Side-chain substitutions in a minibinder against a bacterial pleckstrin homology domain

An exposed β-strand edge flanked by nonpolar side chains poses a double problem: a binder must satisfy backbone hydrogen-bonding groups while fitting the uneven, greasy surface beside them. Here that site belongs to a bacterial Pleckstrin homology domain-containing protein from Streptosporangiaceae, and the binder is a 70-residue miniprotein. Every structure and effect described is a prediction, and none rests on a binding measurement.

Target sequence: MFQVEIRDGMLVLRHEPWTRLLVGRARTSVPLAAIREVRLVPAPLAEARGLRRGLVVSGFLKVGVWTGLDGVKRLICARRAPGVRIILHRRITGIDELVLSVGDAERLRARIAGVSA

Starting binder: FLEGLEGLSVSEIARRMREEFRKFKEAHPHGSKRKFRFTLFLDGEEVSFEEEVTEAAAAAFNFAAFASSQ

Predicted starting complex, target first:
Amino acid sequence: MFQVEIRDGMLVLRHEPWTRLLVGRARTSVPLAAIREVRLVPAPLAEARGLRRGLVVSGFLKVGVWTGLDGVKRLICARRAPGVRIILHRRITGIDELVLSVGDAERLRARIAGVSA
Amino acid sequence: FLEGLEGLSVSEIARRMREEFRKFKEAHPHGSKRKFRFTLFLDGEEVSFEEEVTEAAAAAFNFAAFASSQ
Repeated sequence: MFQVEIRDGMLVLRHEPWTRLLVGRARTSVPLAAIREVRLVPAPLAEARGLRRGLVVSGFLKVGVWTGLDGVKRLICARRAPGVRIILHRRITGIDELVLSVGDAERLRARIAGVSA
Repeated sequence: FLEGLEGLSVSEIARRMREEFRKFKEAHPHGSKRKFRFTLFLDGEEVSFEEEVTEAAAAAFNFAAFASSQ
């Protein structure tokens, strides 16, 4: 669904071509300084409620931008795999949270914490 | 695939996505089939369809998008 990099003080998600219409962008870049918290999430698919834009394959995949009933705006790239929930400063990034399935969630959290700590 | 979707209705996009998915379904005929519900939300519209596919075919959908970007 995406490739993740940390470079030049930025967390960069490069979205695969097939997901770009669903997410509304080719990449998502947020300053590491705009990250408030990174949480490990065993089931990222369970975190999404409602959908404003994207694709849902029931029980398998959620890709898009979610605004929940609580007003929290989430960019979601989730599948049946563990991942992270990244809490952001909304005013800086325009997004409250990133909810992502990733191959090594603990390593990603450590890399983010090691730079922003 | 998605680059040619500018100006199309959500229903037309869903139809094209279903067709692309069917191509990978034919390439992965083995294994237990499951019914998957696909729901597309764009521009305030919601379009759904169901396909009976294997998990391998569902995974190949991502590979085809990646392969077409090479």

In the starting design, the binder's first strand pairs with the target, its Arg37, Thr39 and Phe41 forming backbone hydrogen bonds with target Ser58, Val56 and Gly54, respectively. Binder Leu2, Ile13 and Leu42 gather around target Leu21. Binder Met17 meets target Leu55, Phe38 covers target Val57, and Phe36 and Ala58 touch target Phe60. This design is the current lead until a mutant outranks it.

The Gly4→Asp/Val47→Glu mutant ranks lower than the starting design. Neither original residue, in a binder loop and the second strand respectively, holds a steady target contact, and the mutant cannot be placed reliably on the target. The new charges may disturb the binder's own fold, but contacts offer no explanation.

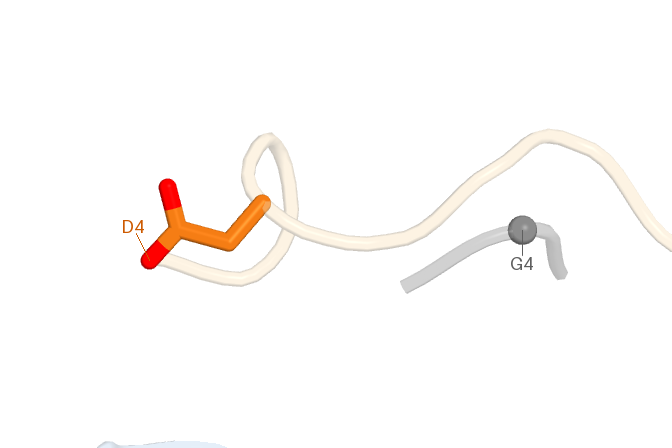
Gly4→Asp is overlaid on the earlier pose, with the old side chain gray and the new one orange; target residues, blue in close-ups, are too distant to appear. Dashes in these pictures mark polar contacts in a single prediction; the description keeps to bonds found in a majority of the models.

Asn62→His, in the binder's second helix, leaves predicted binding about the same. Asparagine only grazes target Glu16, whereas histidine rests against target Phe60. The new contact brings no evident advantage, and the substitution is not kept.

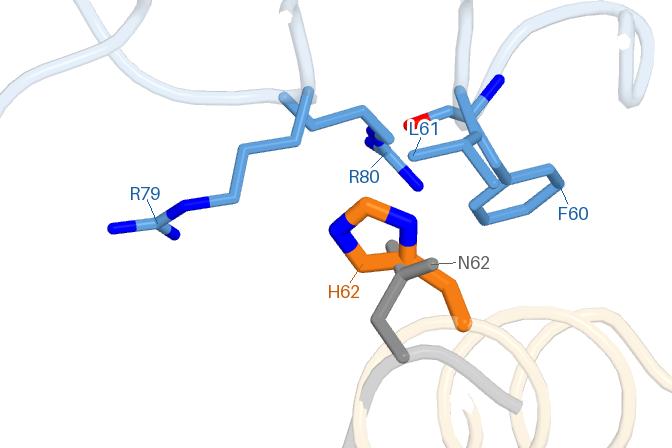
Asn62→His is shown with target Phe60, Leu61, Arg79 and Arg80, the old binder superposed on the new pose.

Ala59→Glu/Asn62→Thr is predicted to bind better and becomes the current lead. Binder Glu59 reaches target Phe60, where alanine had no steady partner, and Thr62 lies against target Leu61. The pose also shifts, bringing binder Met17 to target Trp18, Phe66 to target Met1, and Asp43 into a salt bridge with target Arg53. The gain may reflect this broader reseating, and this mutant alone cannot separate the two substitutions.

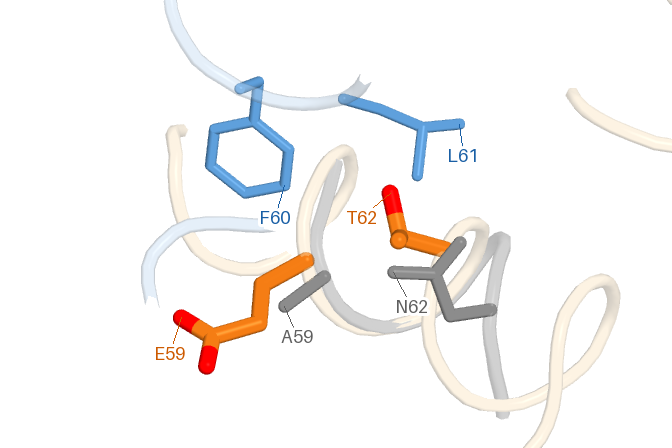
Ala59→Glu/Asn62→Thr is shown with target Phe60 and Leu61, the old binder superposed on the new pose.

In the binder's pairing strand, Phe38→Val is predicted to diminish binding. Valine still touches target Val57, but the shorter side chain probably fills that space less completely. The salt bridge from binder Asp43 to target Arg53 also disappears.

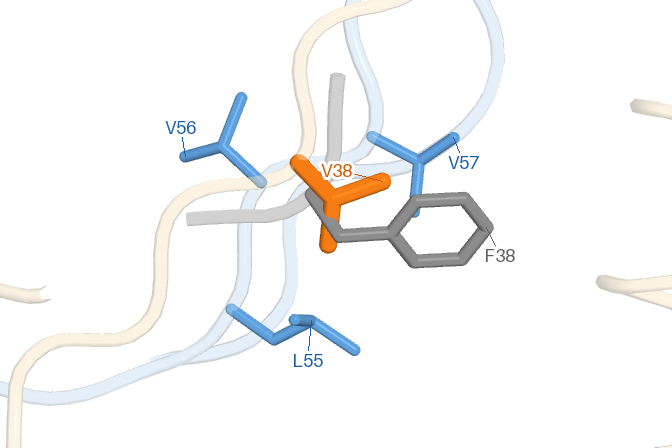
Phe38→Val appears beside target Leu55, Val56 and Val57.

The reversion Glu59→Ala ranks level with the current lead, which retains glutamate. Alanine now touches target Phe60 too, although binder Thr62 leaves target Leu61 and binder Ala67 loses a backbone hydrogen bond to target Met1. Because this mutant differs from the start only by Thr62, the threonine appears sufficient for the earlier gain.

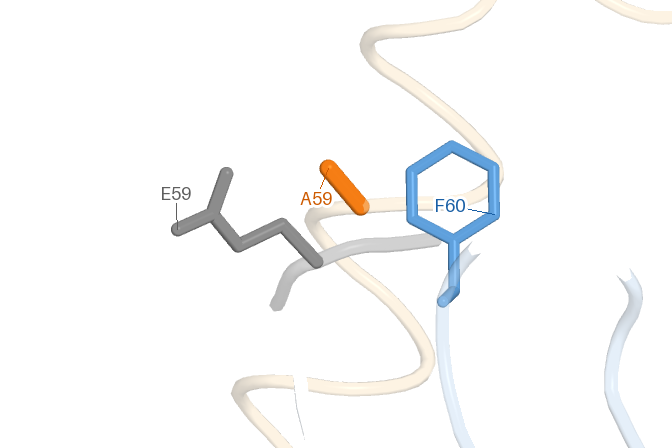
Glu59→Ala appears beside target Phe60.

Arg34→His makes little difference to the ranking and is not carried forward. Neither side chain, early in the binder's first strand, engages the target consistently.

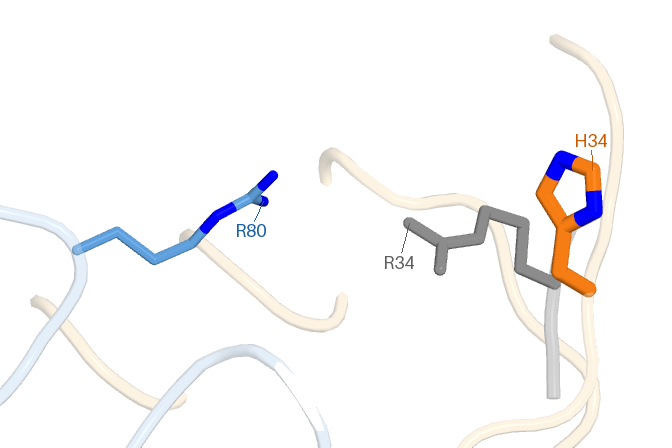
Arg34→His is shown with target Arg80.

With Phe38→Met, predicted binding is essentially unchanged, so phenylalanine stays. Methionine maintains the contact with target Val57. Binder Ala65 gains a backbone hydrogen bond to target Met1, Phe66 trades target Trp18 for Ala78 and Arg79, and binder Leu2 leaves target Pro17. The salt bridge from binder Asp43 is lost here without a net penalty, suggesting that valine's shortcoming at position 38 is its size.

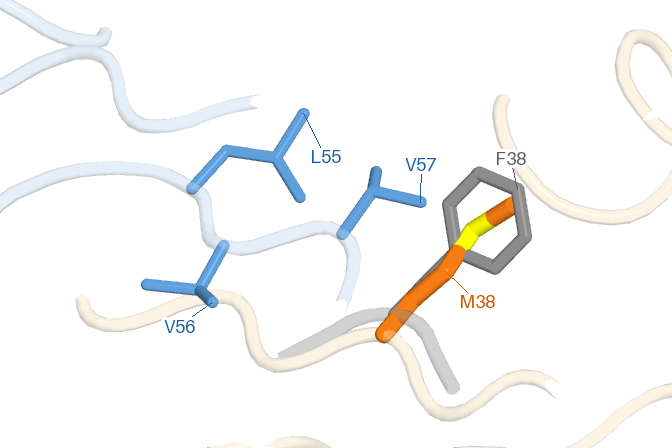
Phe38→Met appears beside target Leu55, Val56 and Val57.

The charge reversal Glu59→Arg ranks about the same as the current lead and is set aside. Arginine preserves the contact with target Phe60 while bringing a positive charge near target Arg80, and binder Ser69 loses touch with target Phe2. Charge at position 59 seems to matter little in this background.

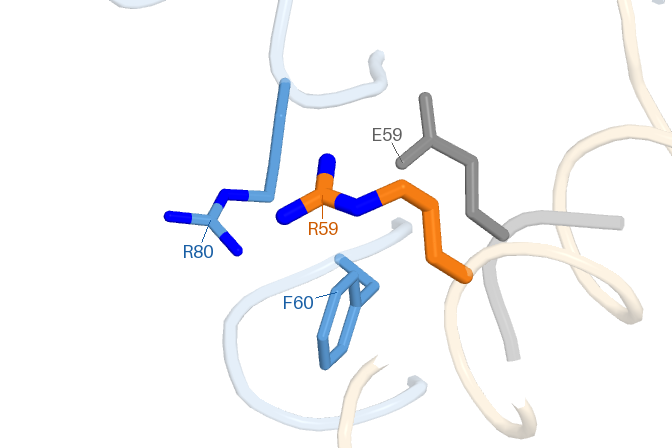
Glu59→Arg is shown with target Phe60 and Arg80.

Leu40→Val/Ala65→Ile is predicted to bind worse. In the binder's strand, Leu40 sits against target Leu55, whereas valine only skims Gly54 and Leu55. In the second helix, Ile65 keeps alanine's contact with target Trp18 and makes a backbone hydrogen bond to target Met1. Binder Leu5 gains target Leu21, Phe66 moves from target Trp18 to Val63, and binder Ser69 loses target Phe2. Either poorer filling at 40 or crowding at 65 could be responsible.

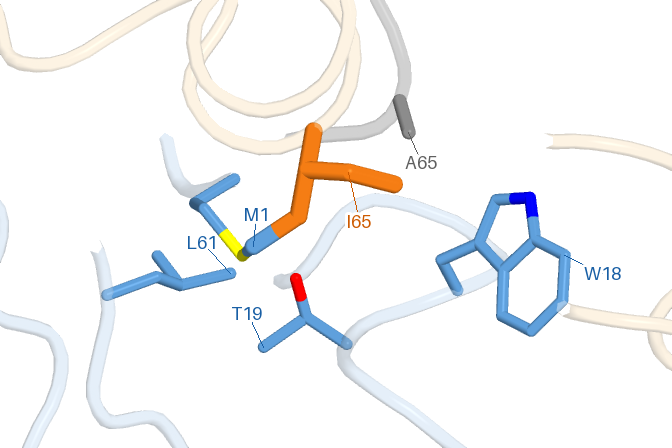
Ala65→Ile is shown with target Met1, Trp18, Thr19 and Leu61.

Thr39→Leu ranks lower. The backbone hydrogen bond to target Val56 survives and leucine adds a contact with target Leu51, but binder Leu2, Met17 and Thr62 part from target Pro17, Trp18 and Leu61, respectively. Threonine's β-branched side chain favors strand geometry, which may be worth more than the added nonpolar contact.

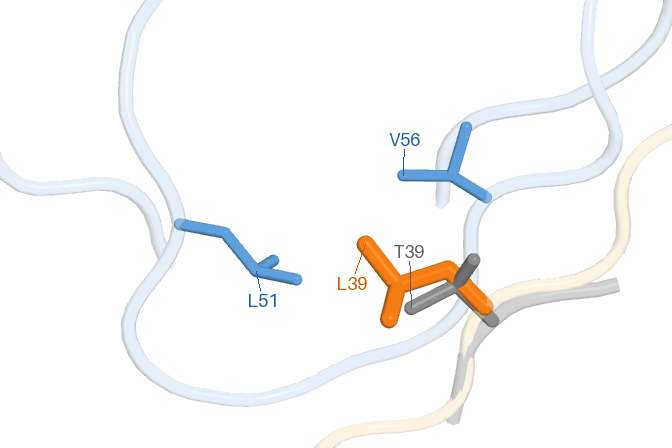
Thr39→Leu appears beside target Leu51 and Val56.

Glu59→Ile is predicted to diminish binding sharply. Isoleucine still meets target Phe60, while binder Leu2, Met17 and Thr62 again lose those same contacts. Glutamate, alanine and arginine all suit helices and are all tolerated here, so a plausible cause is that a β-branched residue fits this helical position poorly.

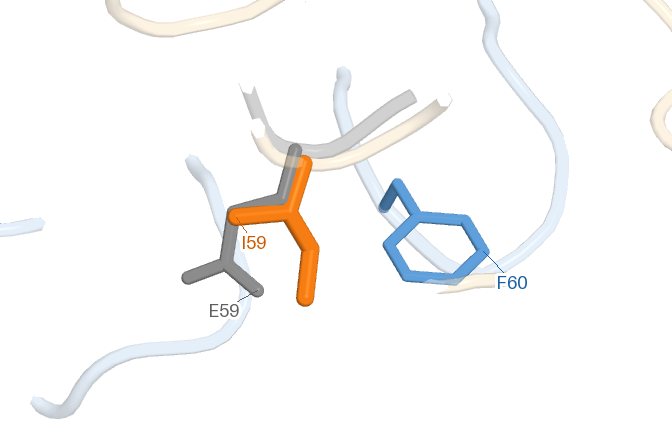
Glu59→Ile appears beside target Phe60.

The Thr39→Asn mutant is predicted to bind worse. Its backbone still bonds to target Val56, and the contacts do not explain the decline. Both a polar and a nonpolar replacement fall short, consistent with a preference for threonine's strand-forming shape.

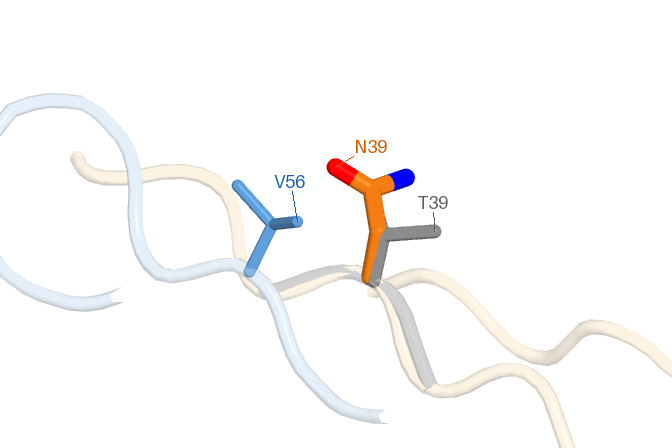
Thr39→Asn is shown with target Val56.

Phe36→Val is predicted to boost binding and joins the current lead. Both residues touch target Phe60, so the contacts leave the gain unexplained. Valine may stabilize the binder's strand or fit more easily beside the target's ring. The same exchange is unfavorable at position 38, showing how local the size requirement can be.

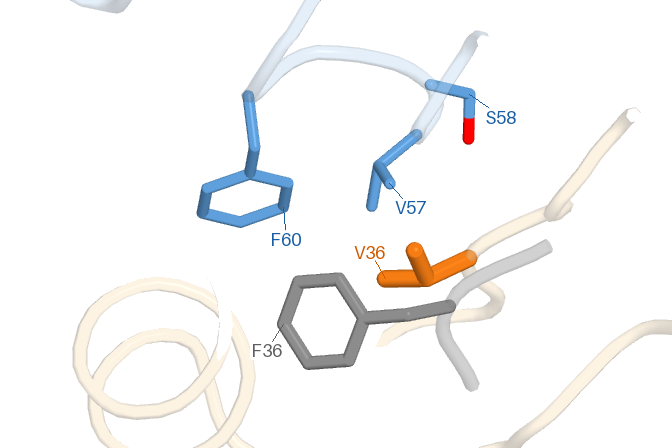
Phe36→Val appears beside target Val57, Ser58 and Phe60.

At the far end of that strand, Leu42→Phe ranks lower. Phenylalanine keeps leucine's contacts with target Leu21 and Arg53 and adds Leu22, while binder Leu5 and Ile13 also gain contact with target Leu21. More contacts need not mean a better fit, and the ring may be too bulky for this space.

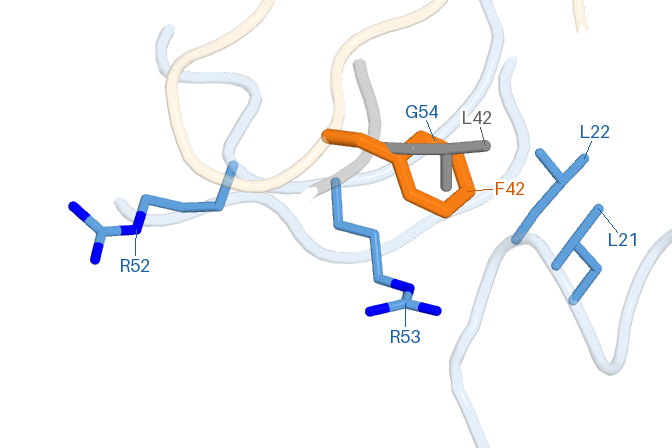
Leu42→Phe is shown with target Leu21, Leu22, Arg52, Arg53 and Gly54.

Phe63→Asp, in the second helix, ranks higher and is carried forward. Phenylalanine only brushes target Arg79, whereas aspartate forms a salt bridge with it. Binder Leu5 and Ile13 settle against target Leu21, and binder Arg34 approaches the like charge of target Arg80. Binder Thr62 loses target Leu61, and Phe66 loses a backbone hydrogen bond to target Met1. Replacing a little-used aromatic group with a complementary charge probably outweighs these costs.

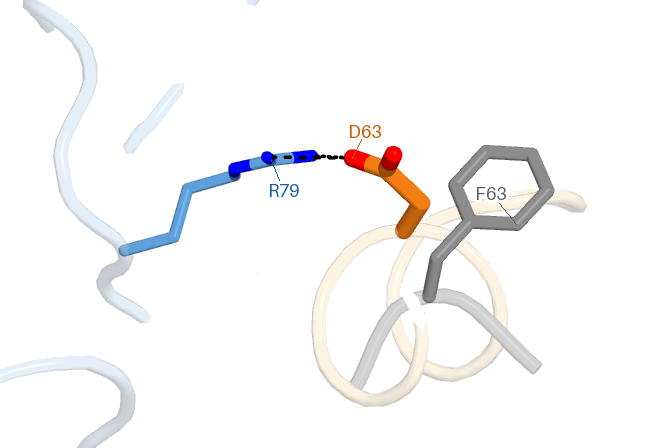
Phe63→Asp appears beside target Arg79.

Lys35→Arg/Ala65→Leu is predicted to bind far worse than the current lead. Either residue at strand position 35 makes only marginal contact with target Ser58. Binder Leu65 still touches target Trp18 but loses alanine's backbone hydrogen bond to target Met1, which now bonds to binder Phe66. Binder Met17 and Thr62 regain target Trp18 and Leu61, while binder Phe1, Ile13 and Arg34 draw away from target Trp18, Leu21 and Arg80, respectively. Bulk at 65 may displace the helix, although its effect is not isolated from that of Arg35.

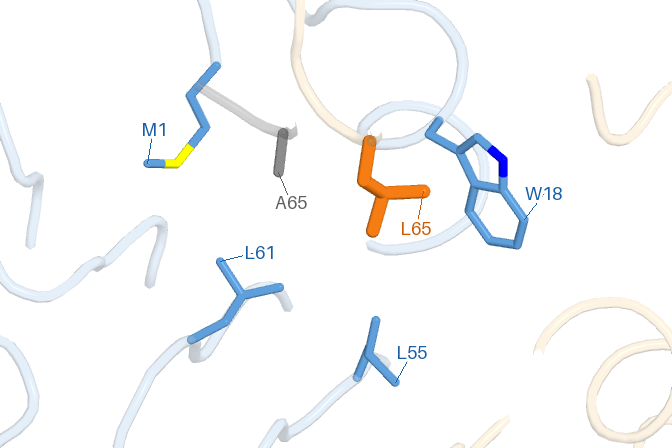
Ala65→Leu is shown with target Met1, Trp18, Leu55 and Leu61.

The best design overall carries Phe36→Val/Ala59→Glu/Asn62→Thr/Phe63→Asp. It is predicted to bind far better than the start, and its interface is modelled with confidence.

Final binder: FLEGLEGLSVSEIARRMREEFRKFKEAHPHGSKRKVRFTLFLDGEEVSFEEEVTEAAAEAFTDAAFASSQ

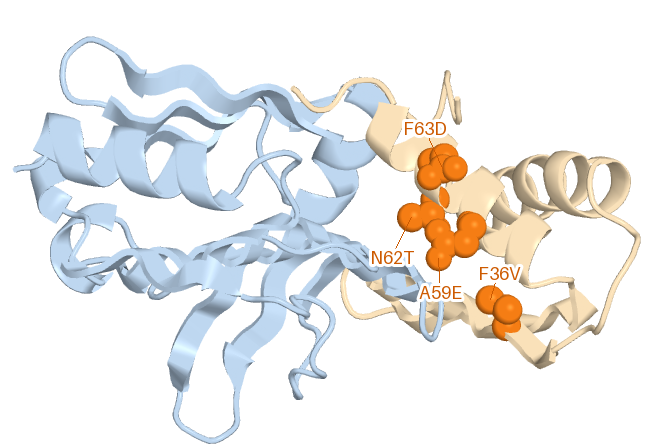
The final complex is shown with the target pale blue, the binder pale orange and the side chains that differ from the start as orange spheres.

Against this target, the predictions favor a binder strand paired with target Gly54, Val56 and Ser58, with side chains sized to each position. They prefer compact valine at binder position 36 beside target Phe60, a long nonpolar residue such as phenylalanine or methionine at 38 over target Val57, threonine at 39, and leucine at 42 against target Leu21. Binder Phe41 spans target Leu51 to Arg53, though alternatives there are untested.

On the binder's second helix, the predictions favor threonine at 62 and aspartate at 63, opposite target Arg79. Binder Glu59 bridges to target Arg79 and Arg80 in the final model, yet alanine and arginine serve about equally well in an earlier background. The choices to avoid are isoleucine at 59 above all, then valine at 38, leucine or asparagine at 39, and phenylalanine at 42. More tentatively, because the evidence comes from double mutants, the predictions support keeping leucine at 40 against target Leu55 and a small alanine at 65 beside target Met1 and Trp18.